The target is a DUF1934 domain-containing protein from Clostridiaceae.

Target sequence: MSTLKAKKIIDTIDKGIELNPTTIEFKHTEKLIVDGAFEEVETIKALKVLIYLEDSSNKIVIDSKTQGTSYSTDKYKMIANKDADIEINPKEAIEFKCLEGHMKVTATYPIQIENTICGYMCDLERVD

Starting minibinder: DNYLVDELMLRAIRLVRFGDISEETMDLVEEAFMVLVIGIQQGRLKEVRREGSAILEEVDRRL

Co-folded model of the target and the binder:
């Protein structure tokens, strides 16, 4: 029963991403044993994600002819499916380029139903 | 109250992770996620914020 609910959330996230996916790539360093010695190997991970800008304008309009106070909490966000395996507390910064700019993942929140990770939601910061 | 989509998703995650949530109430969380995620791609953020908020208010009433 609970795994069926998780499956529905997984499928919903997959559908959302596939409507207009963004492919991102970032470097990932692994430590491997090569010929009996430790060696750091840099690989490229590629993910299909949903990136969006959440805009909230909480305006206090004092007069139609005067300057109002505007509040904006523009935030870049990313949603990834369960197979993204994004580290919650990575040692390496996750950075990538996309149409919206050069992005850094600043936080990762697993979308978890009981013991099943259904996807990931990330905060993004645009860096230059 | 006008919540952002990310705020609604975070609220839903917290309810799942830390709330004593029944199986029936989990169906509402599923519906909330469906509304939010699909609506983002449809460019209907204001509508899905309202719909998602209403669903999560019902979740709160059941806790």
């Amino acid at each position: 029963m609970s795994t069926l609910k998780a499956k529905k959330i997984i499928d919903t996230i997959d559908k959302g991403i596939e409507l207009n996916p963004t492919t991102i790539e970032f470097k990932h360093t692994e430590k491997l044993i090569v010929d009996g010695a430790f060696e750091e190997v840099e690989t490229i991970k590629a993910l299909k994600v949903l990136i969006y800008l959440e805009d909230s304008s909480n305006k206090i309009v004092i007069d139609s002819k005067t300057q109002g106070t505007s509040y904006s909490t523009d935030k870049y966000k990313m949603i990834a499916n369960k197979d993204a395996d994004i580290e919650i507390n990575p040692k390496e910064a996750i950075e990538f380029k996309c149409l919206e700019g050069h992005m850094k993942v600043t936080a990762t929140y697993p979308i978890q139903i009981e013991n099943t990770i259904c996807g990931y939601m990330c905060d993004l910061e645009r860096v230059d | 109250d006008n919540y952002l989509v990310d705020e609604l998703m975070l609220r839903a995650i917290r309810l799942v992770r830390f709330g004593d949530i029944s199986e029936e109430t989990m169906d509402l969380v599923e519906e909330a996620f469906m509304v939010l995620v699909i609506g983002i791609q449809q460019g209907r953020l204001k509508e899905v914020r309202r719909e998602g908020s209403a669903i999560l208010e019902e979740v709160d009433r059941r806790l």

All structures and binding outcomes described here were computed, not measured.

## Step 1: Met26 to Gln

Changing the binder's Met26 to Gln gave a poorer predicted binder, so the starting design remained the baseline. The methionine, in helix 2, had rested against target Lys5, whereas the variant could not be placed reliably on the target. A polar amide may be a worse partner for the hydrocarbon stem of that lysine.

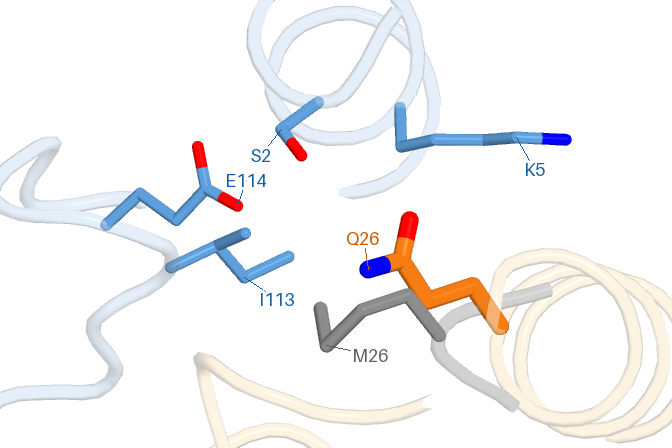
Met26 to Gln near target Lys5 and Ile113, with the old side chain gray, the new one orange and target residues blue. These views use one predicted model apiece and draw its polar contacts as dashes; the text counts only contacts that most of the models share.

## Step 2: Arg17 to Tyr

Arg17 to Tyr, in binder helix 1, was predicted to be damaging and was dropped. The arginine had no consistent partner on the target, yet with tyrosine the binding position became uncertain. No lost contact explains this, though a rigid aromatic ring may be hard to accommodate here.

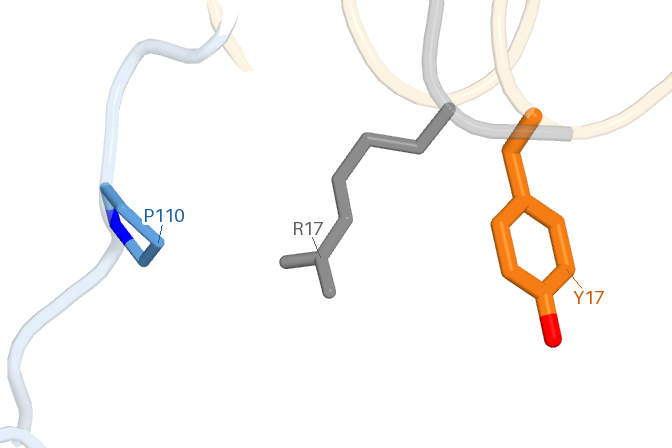
Arg17 to Tyr, superimposed on the baseline pose, near target Pro110.

## Step 3: Arg17 to Val

Arg17 to Val also underperformed in silico and was not kept. Again, no convincing arrangement of the complex emerged. Since valine is small, bulk alone cannot account for both results, and the position may prefer a flexible, polar side chain.

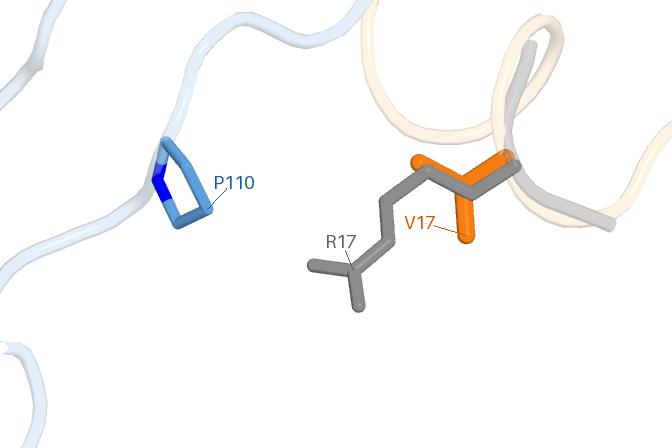
Arg17 to Val, overlaid on the baseline pose, with target Pro110.

## Step 4: Leu4 to Thr

Leu4 to Thr was predicted to be advantageous and became part of the baseline. In the loop just before binder helix 1, both residues lay against target Glu54, and elsewhere binder Leu45 gained a contact with target Tyr52. A small hydroxyl-bearing residue probably suits an acidic neighbor better than leucine does, and threonine can also cap the start of a helix.

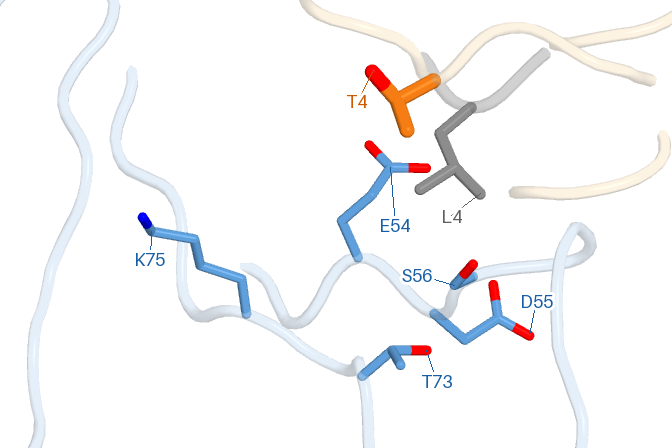
Leu4 to Thr beside target Glu54, Asp55 and Ser56.

## Step 5: Arg17 to Gln

Arg17 to Gln was predicted to be tolerated, with no advantage, so arginine stayed. In this baseline the arginine only grazed target Glu114, while glutamine hydrogen-bonded to the backbone of target Gln112. The result fits a preference for a flexible, polar residue, although tyrosine and valine had been tried on the earlier baseline.

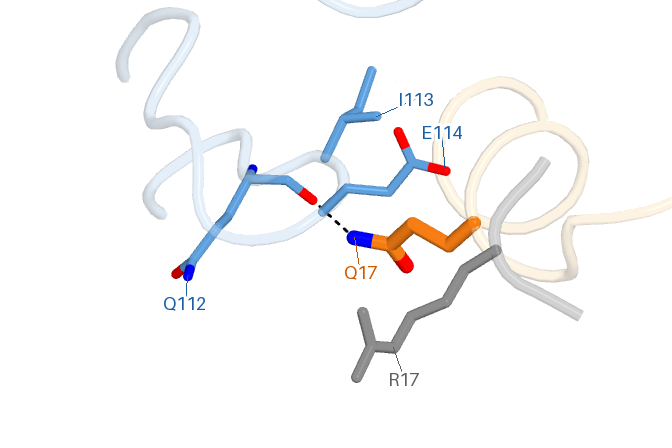
Arg17 to Gln with target Gln112, Ile113 and Glu114.

## Step 6: Glu30 to Leu

Changing Glu30 to Leu in binder helix 2 left predicted binding about the same and was not adopted. Glutamate had leaned on target Lys8, and leucine reached both Lys8 and Ile9. Other contacts shifted, with binder Met26 leaving target Ile9 and binder Val37 leaving target Gly16, so gains and losses may have canceled.

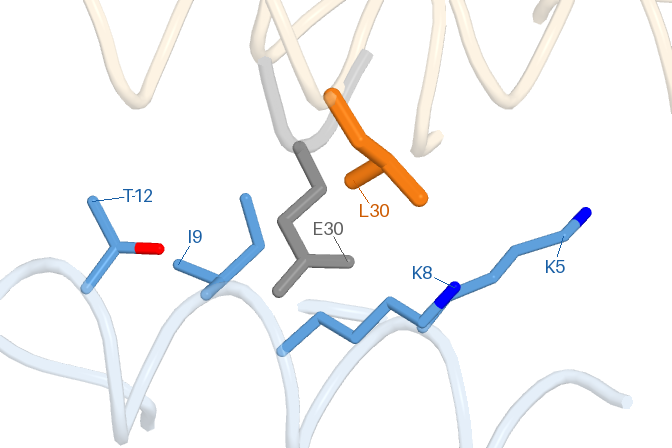
Glu30 to Leu among target Lys5, Lys8, Ile9 and Thr12.

## Step 7: Asp6 to Thr

Asp6 to Thr, in binder helix 1, roughly matched the baseline in silico. Aspartate had formed a salt bridge with target Lys77, but sat near the like charges of target Glu54 and Asp123. Threonine instead hydrogen-bonded to target Tyr52 and Glu54 and touched Met121. Those gains were perhaps offset by losing the Lys77 bridge and another between binder Arg49 and target Glu54. Aspartate was retained.

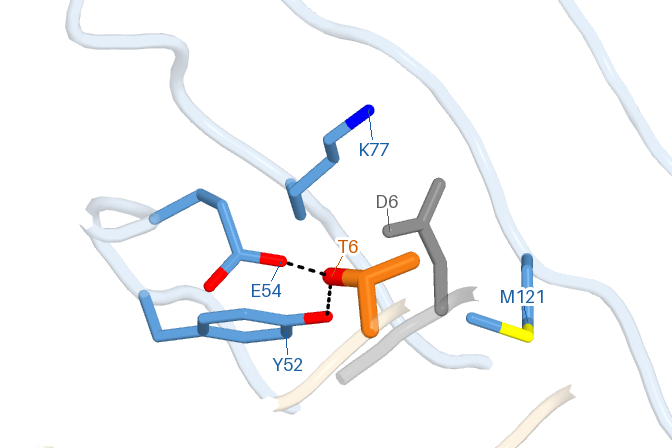
Asp6 to Thr with target Tyr52, Glu54, Lys77 and Met121.

## Step 8: Leu10 to Lys

Leu10 to Lys produced a better predicted binder and was carried forward. From binder helix 1, lysine preserved leucine's contact with target Met121 and added one with target Tyr109. Its long stem can plausibly cover both while leaving the charged tip in solvent. Nearby, binder Asp6 exchanged its charge repulsion with target Glu54 for a backbone hydrogen bond, which may also have helped.

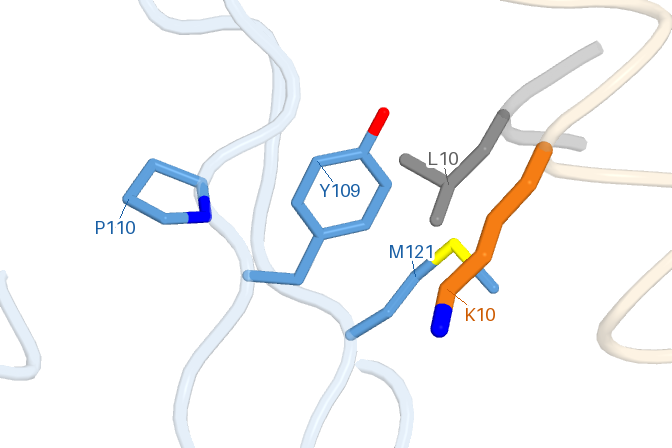
Leu10 to Lys near target Tyr109, Pro110 and Met121.

## Step 9: Thr4 to Val

Thr4 to Val was predicted to be severely damaging and was rejected. Threonine had sat against target Glu54, but with valine the binder had no dependable placement. The two side chains have nearly the same shape, which points to the hydroxyl, perhaps acting as a helix cap. Since leucine had been workable, branching close to the backbone without that hydroxyl may be especially unsuitable.

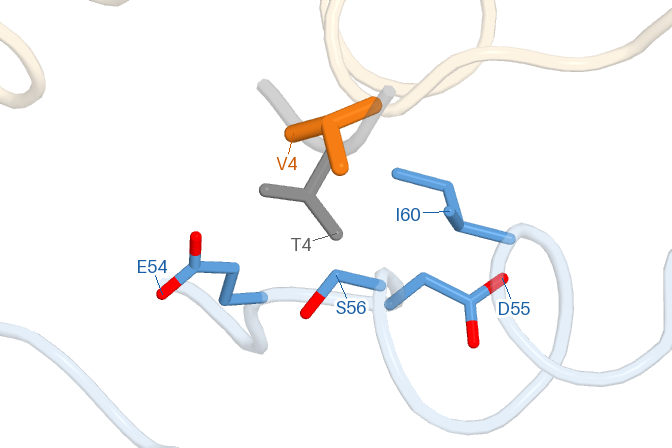
Thr4 to Val with target Glu54, Asp55, Ser56 and Ile60.

## Step 10: Ile13 to Val

Shortening Ile13 to Val in binder helix 1 was predicted to be neutral, and isoleucine remained. Either residue reached target Ile111, so the extra carbon appears dispensable for this hydrophobic contact. Several contacts came and went elsewhere without a clear net effect.

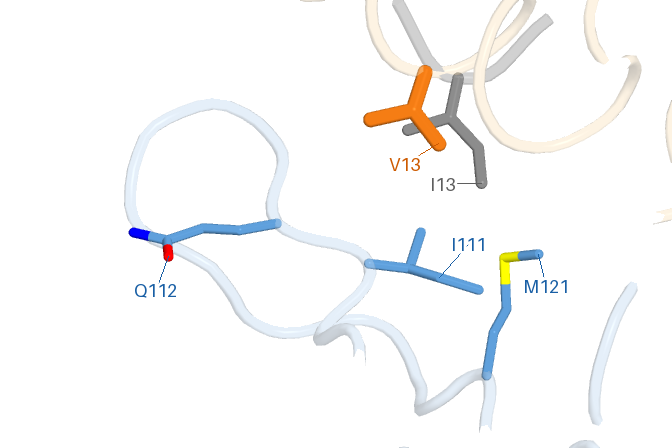
Ile13 to Val beside target Ile111, Gln112 and Met121.

## Step 11: Gln41 to Ala

With Gln41 to Ala, the design greatly outperformed the baseline in silico and replaced it. Glutamine, in binder helix 2, had touched target Gly16, Leu19, Asn20 and Leu50 and hydrogen-bonded to the Gly16 backbone. Alanine still met Gly16, Leu19 and Leu50, and made a backbone hydrogen bond with Asn20.

The small methyl group probably let the helix settle closer to this largely nonpolar patch. In keeping with that, binder Ile38 now reached target Lys15, and binder Lys46 formed a salt bridge with target Asp55, although bridges to target Lys8 and Glu54 were lost.

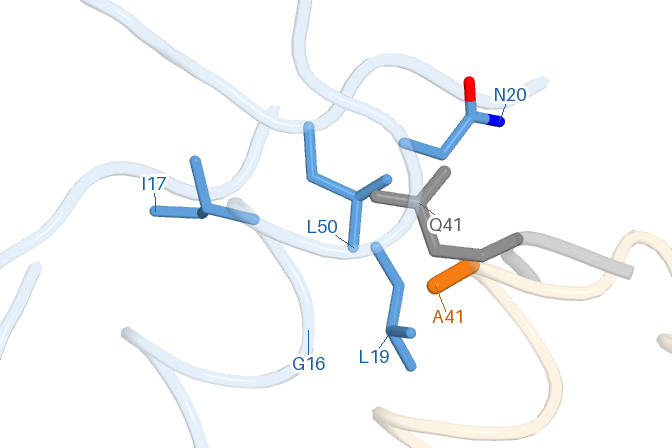
Gln41 to Ala among target Gly16, Leu19, Asn20 and Leu50.

## Step 12: Ile38 to Asn

Ile38 to Asn, in binder helix 2, was predicted to be tolerated but was not taken up. Isoleucine had lain across target Lys15 and Leu19, whereas asparagine only brushed target Gly16 and Leu19. The isoleucine's packing therefore seems to contribute little.

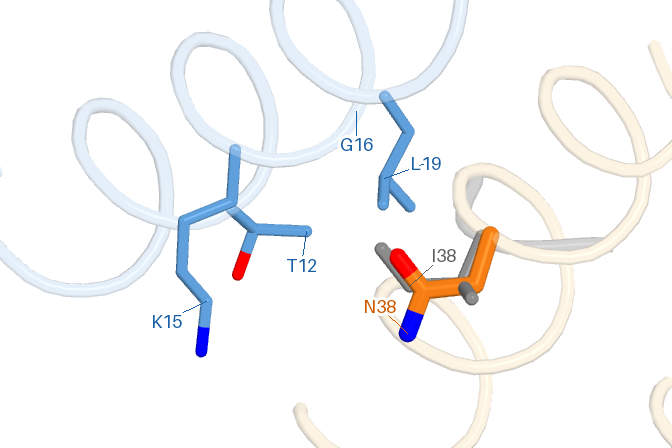
Ile38 to Asn near target Lys15, Gly16 and Leu19.

## Step 13: Met34 to Asn

Met34 to Asn was predicted to destabilize the complex, so methionine stayed in binder helix 2. Asparagine kept the contact with target Thr12 and even added a hydrogen bond to it. Packing along binder helix 1 shifted, however, with Met9 losing target Ile79 and Lys10 losing target Met121. The new bond may not have repaid the cost of removing water from an amide where a nonpolar chain had been.

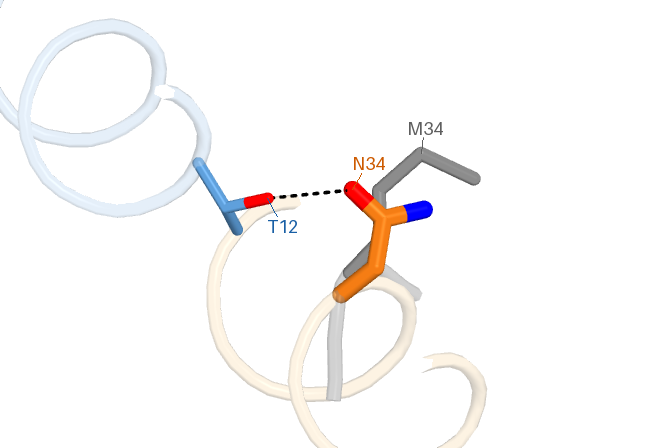
Met34 to Asn beside target Thr12.

## Step 14: Arg49 to Glu

A far poorer predicted binder resulted from Arg49 to Glu, and the change was discarded. From binder helix 3, arginine had hydrogen-bonded to the backbone of target Asp55. Glutamate gave up that bond and put a negative charge near target Glu54. Repulsion from this acidic stretch likely compounded the loss.

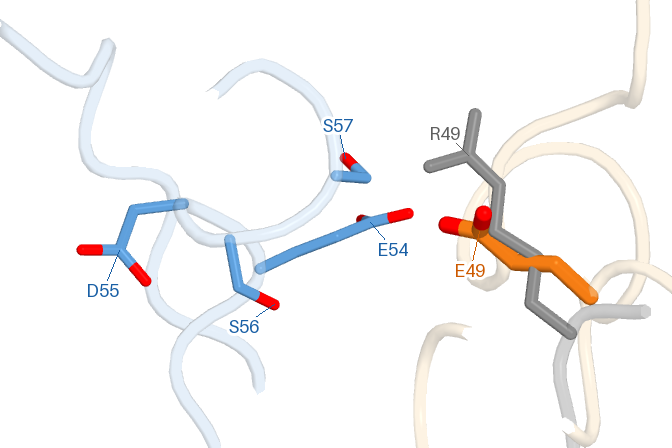
Arg49 to Glu with target Glu54, Asp55, Ser56 and Ser57.

## Step 15: Ile38 to Thr

Ile38 to Thr made no appreciable difference in silico, and the baseline stood. In place of isoleucine's contacts with target Lys15 and Leu19, threonine made only a glancing approach to Leu19. Two polar replacements had now been tolerated, suggesting a peripheral position.

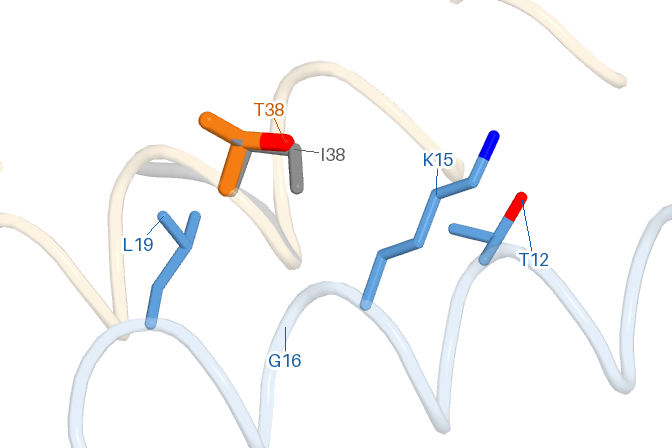
Ile38 to Thr alongside target Lys15, Gly16 and Leu19.

## Step 16: Leu45 to Tyr

Leu45 to Tyr, in binder helix 3, underperformed in silico and was set aside. Tyrosine kept leucine's contact with target Tyr52 and extended to target Glu54. Among other shifts, binder Thr4 came away from Glu54 and binder Met9 from target Ile79, so the larger ring may have disturbed the seating of helix 1.

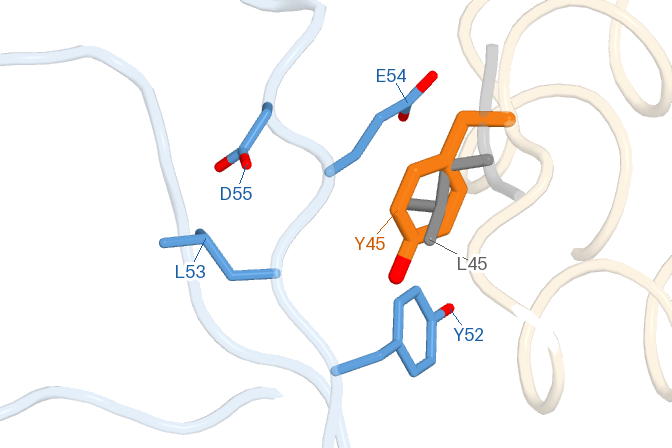
Leu45 to Tyr near target Tyr52, Leu53, Glu54 and Asp55.

## The final design and what the target favors

The best design overall came from step 11. It combined Leu4 to Thr, Leu10 to Lys and Gln41 to Ala, and was a far better predicted binder than the start, with a confidently modelled interface.

Final sequence: DNYTVDELMKRAIRLVRFGDISEETMDLVEEAFMVLVIGIAQGRLKEVRREGSAILEEVDRRL

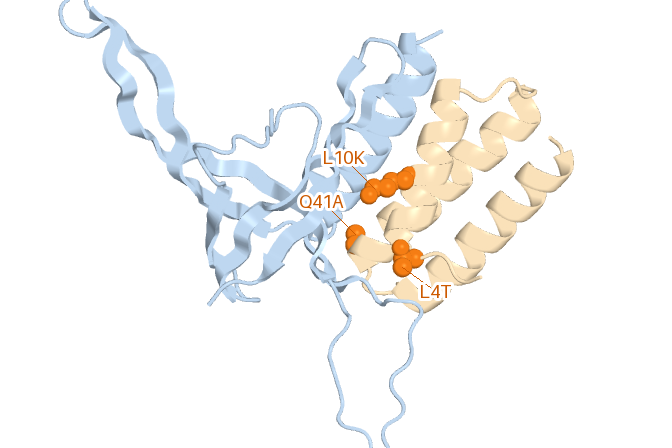
The final complex, with the target pale blue, the binder pale orange and the side chains that differ from the start as orange spheres.

The predictions favored a nonpolar face on binder helix 2, with a small alanine at position 41 against target Gly16, Leu19 and Leu50, and methionine over asparagine at position 34 against target Thr12. Binder Met9, Phe33, Val37 and Ile40 also supplied hydrophobic contacts, though they were never varied. Against the target's strands, the binder did best with lysine at position 10, isoleucine or valine at 13, and leucine at 45.

Around target Glu54 and Asp55, the predictions preferred polar and positive partners, namely threonine at binder position 4 and arginine at 49. Binder position 17 suited flexible, polar arginine or glutamine, while positions 6, 30 and 38 accepted the alternatives tried.

The binder residues most strongly disfavored were valine at position 4 and acidic glutamate at 49. The predictions also argued against replacing either Met26 or Met34 with an amide, tyrosine or valine at 17, and a bulky tyrosine at 45.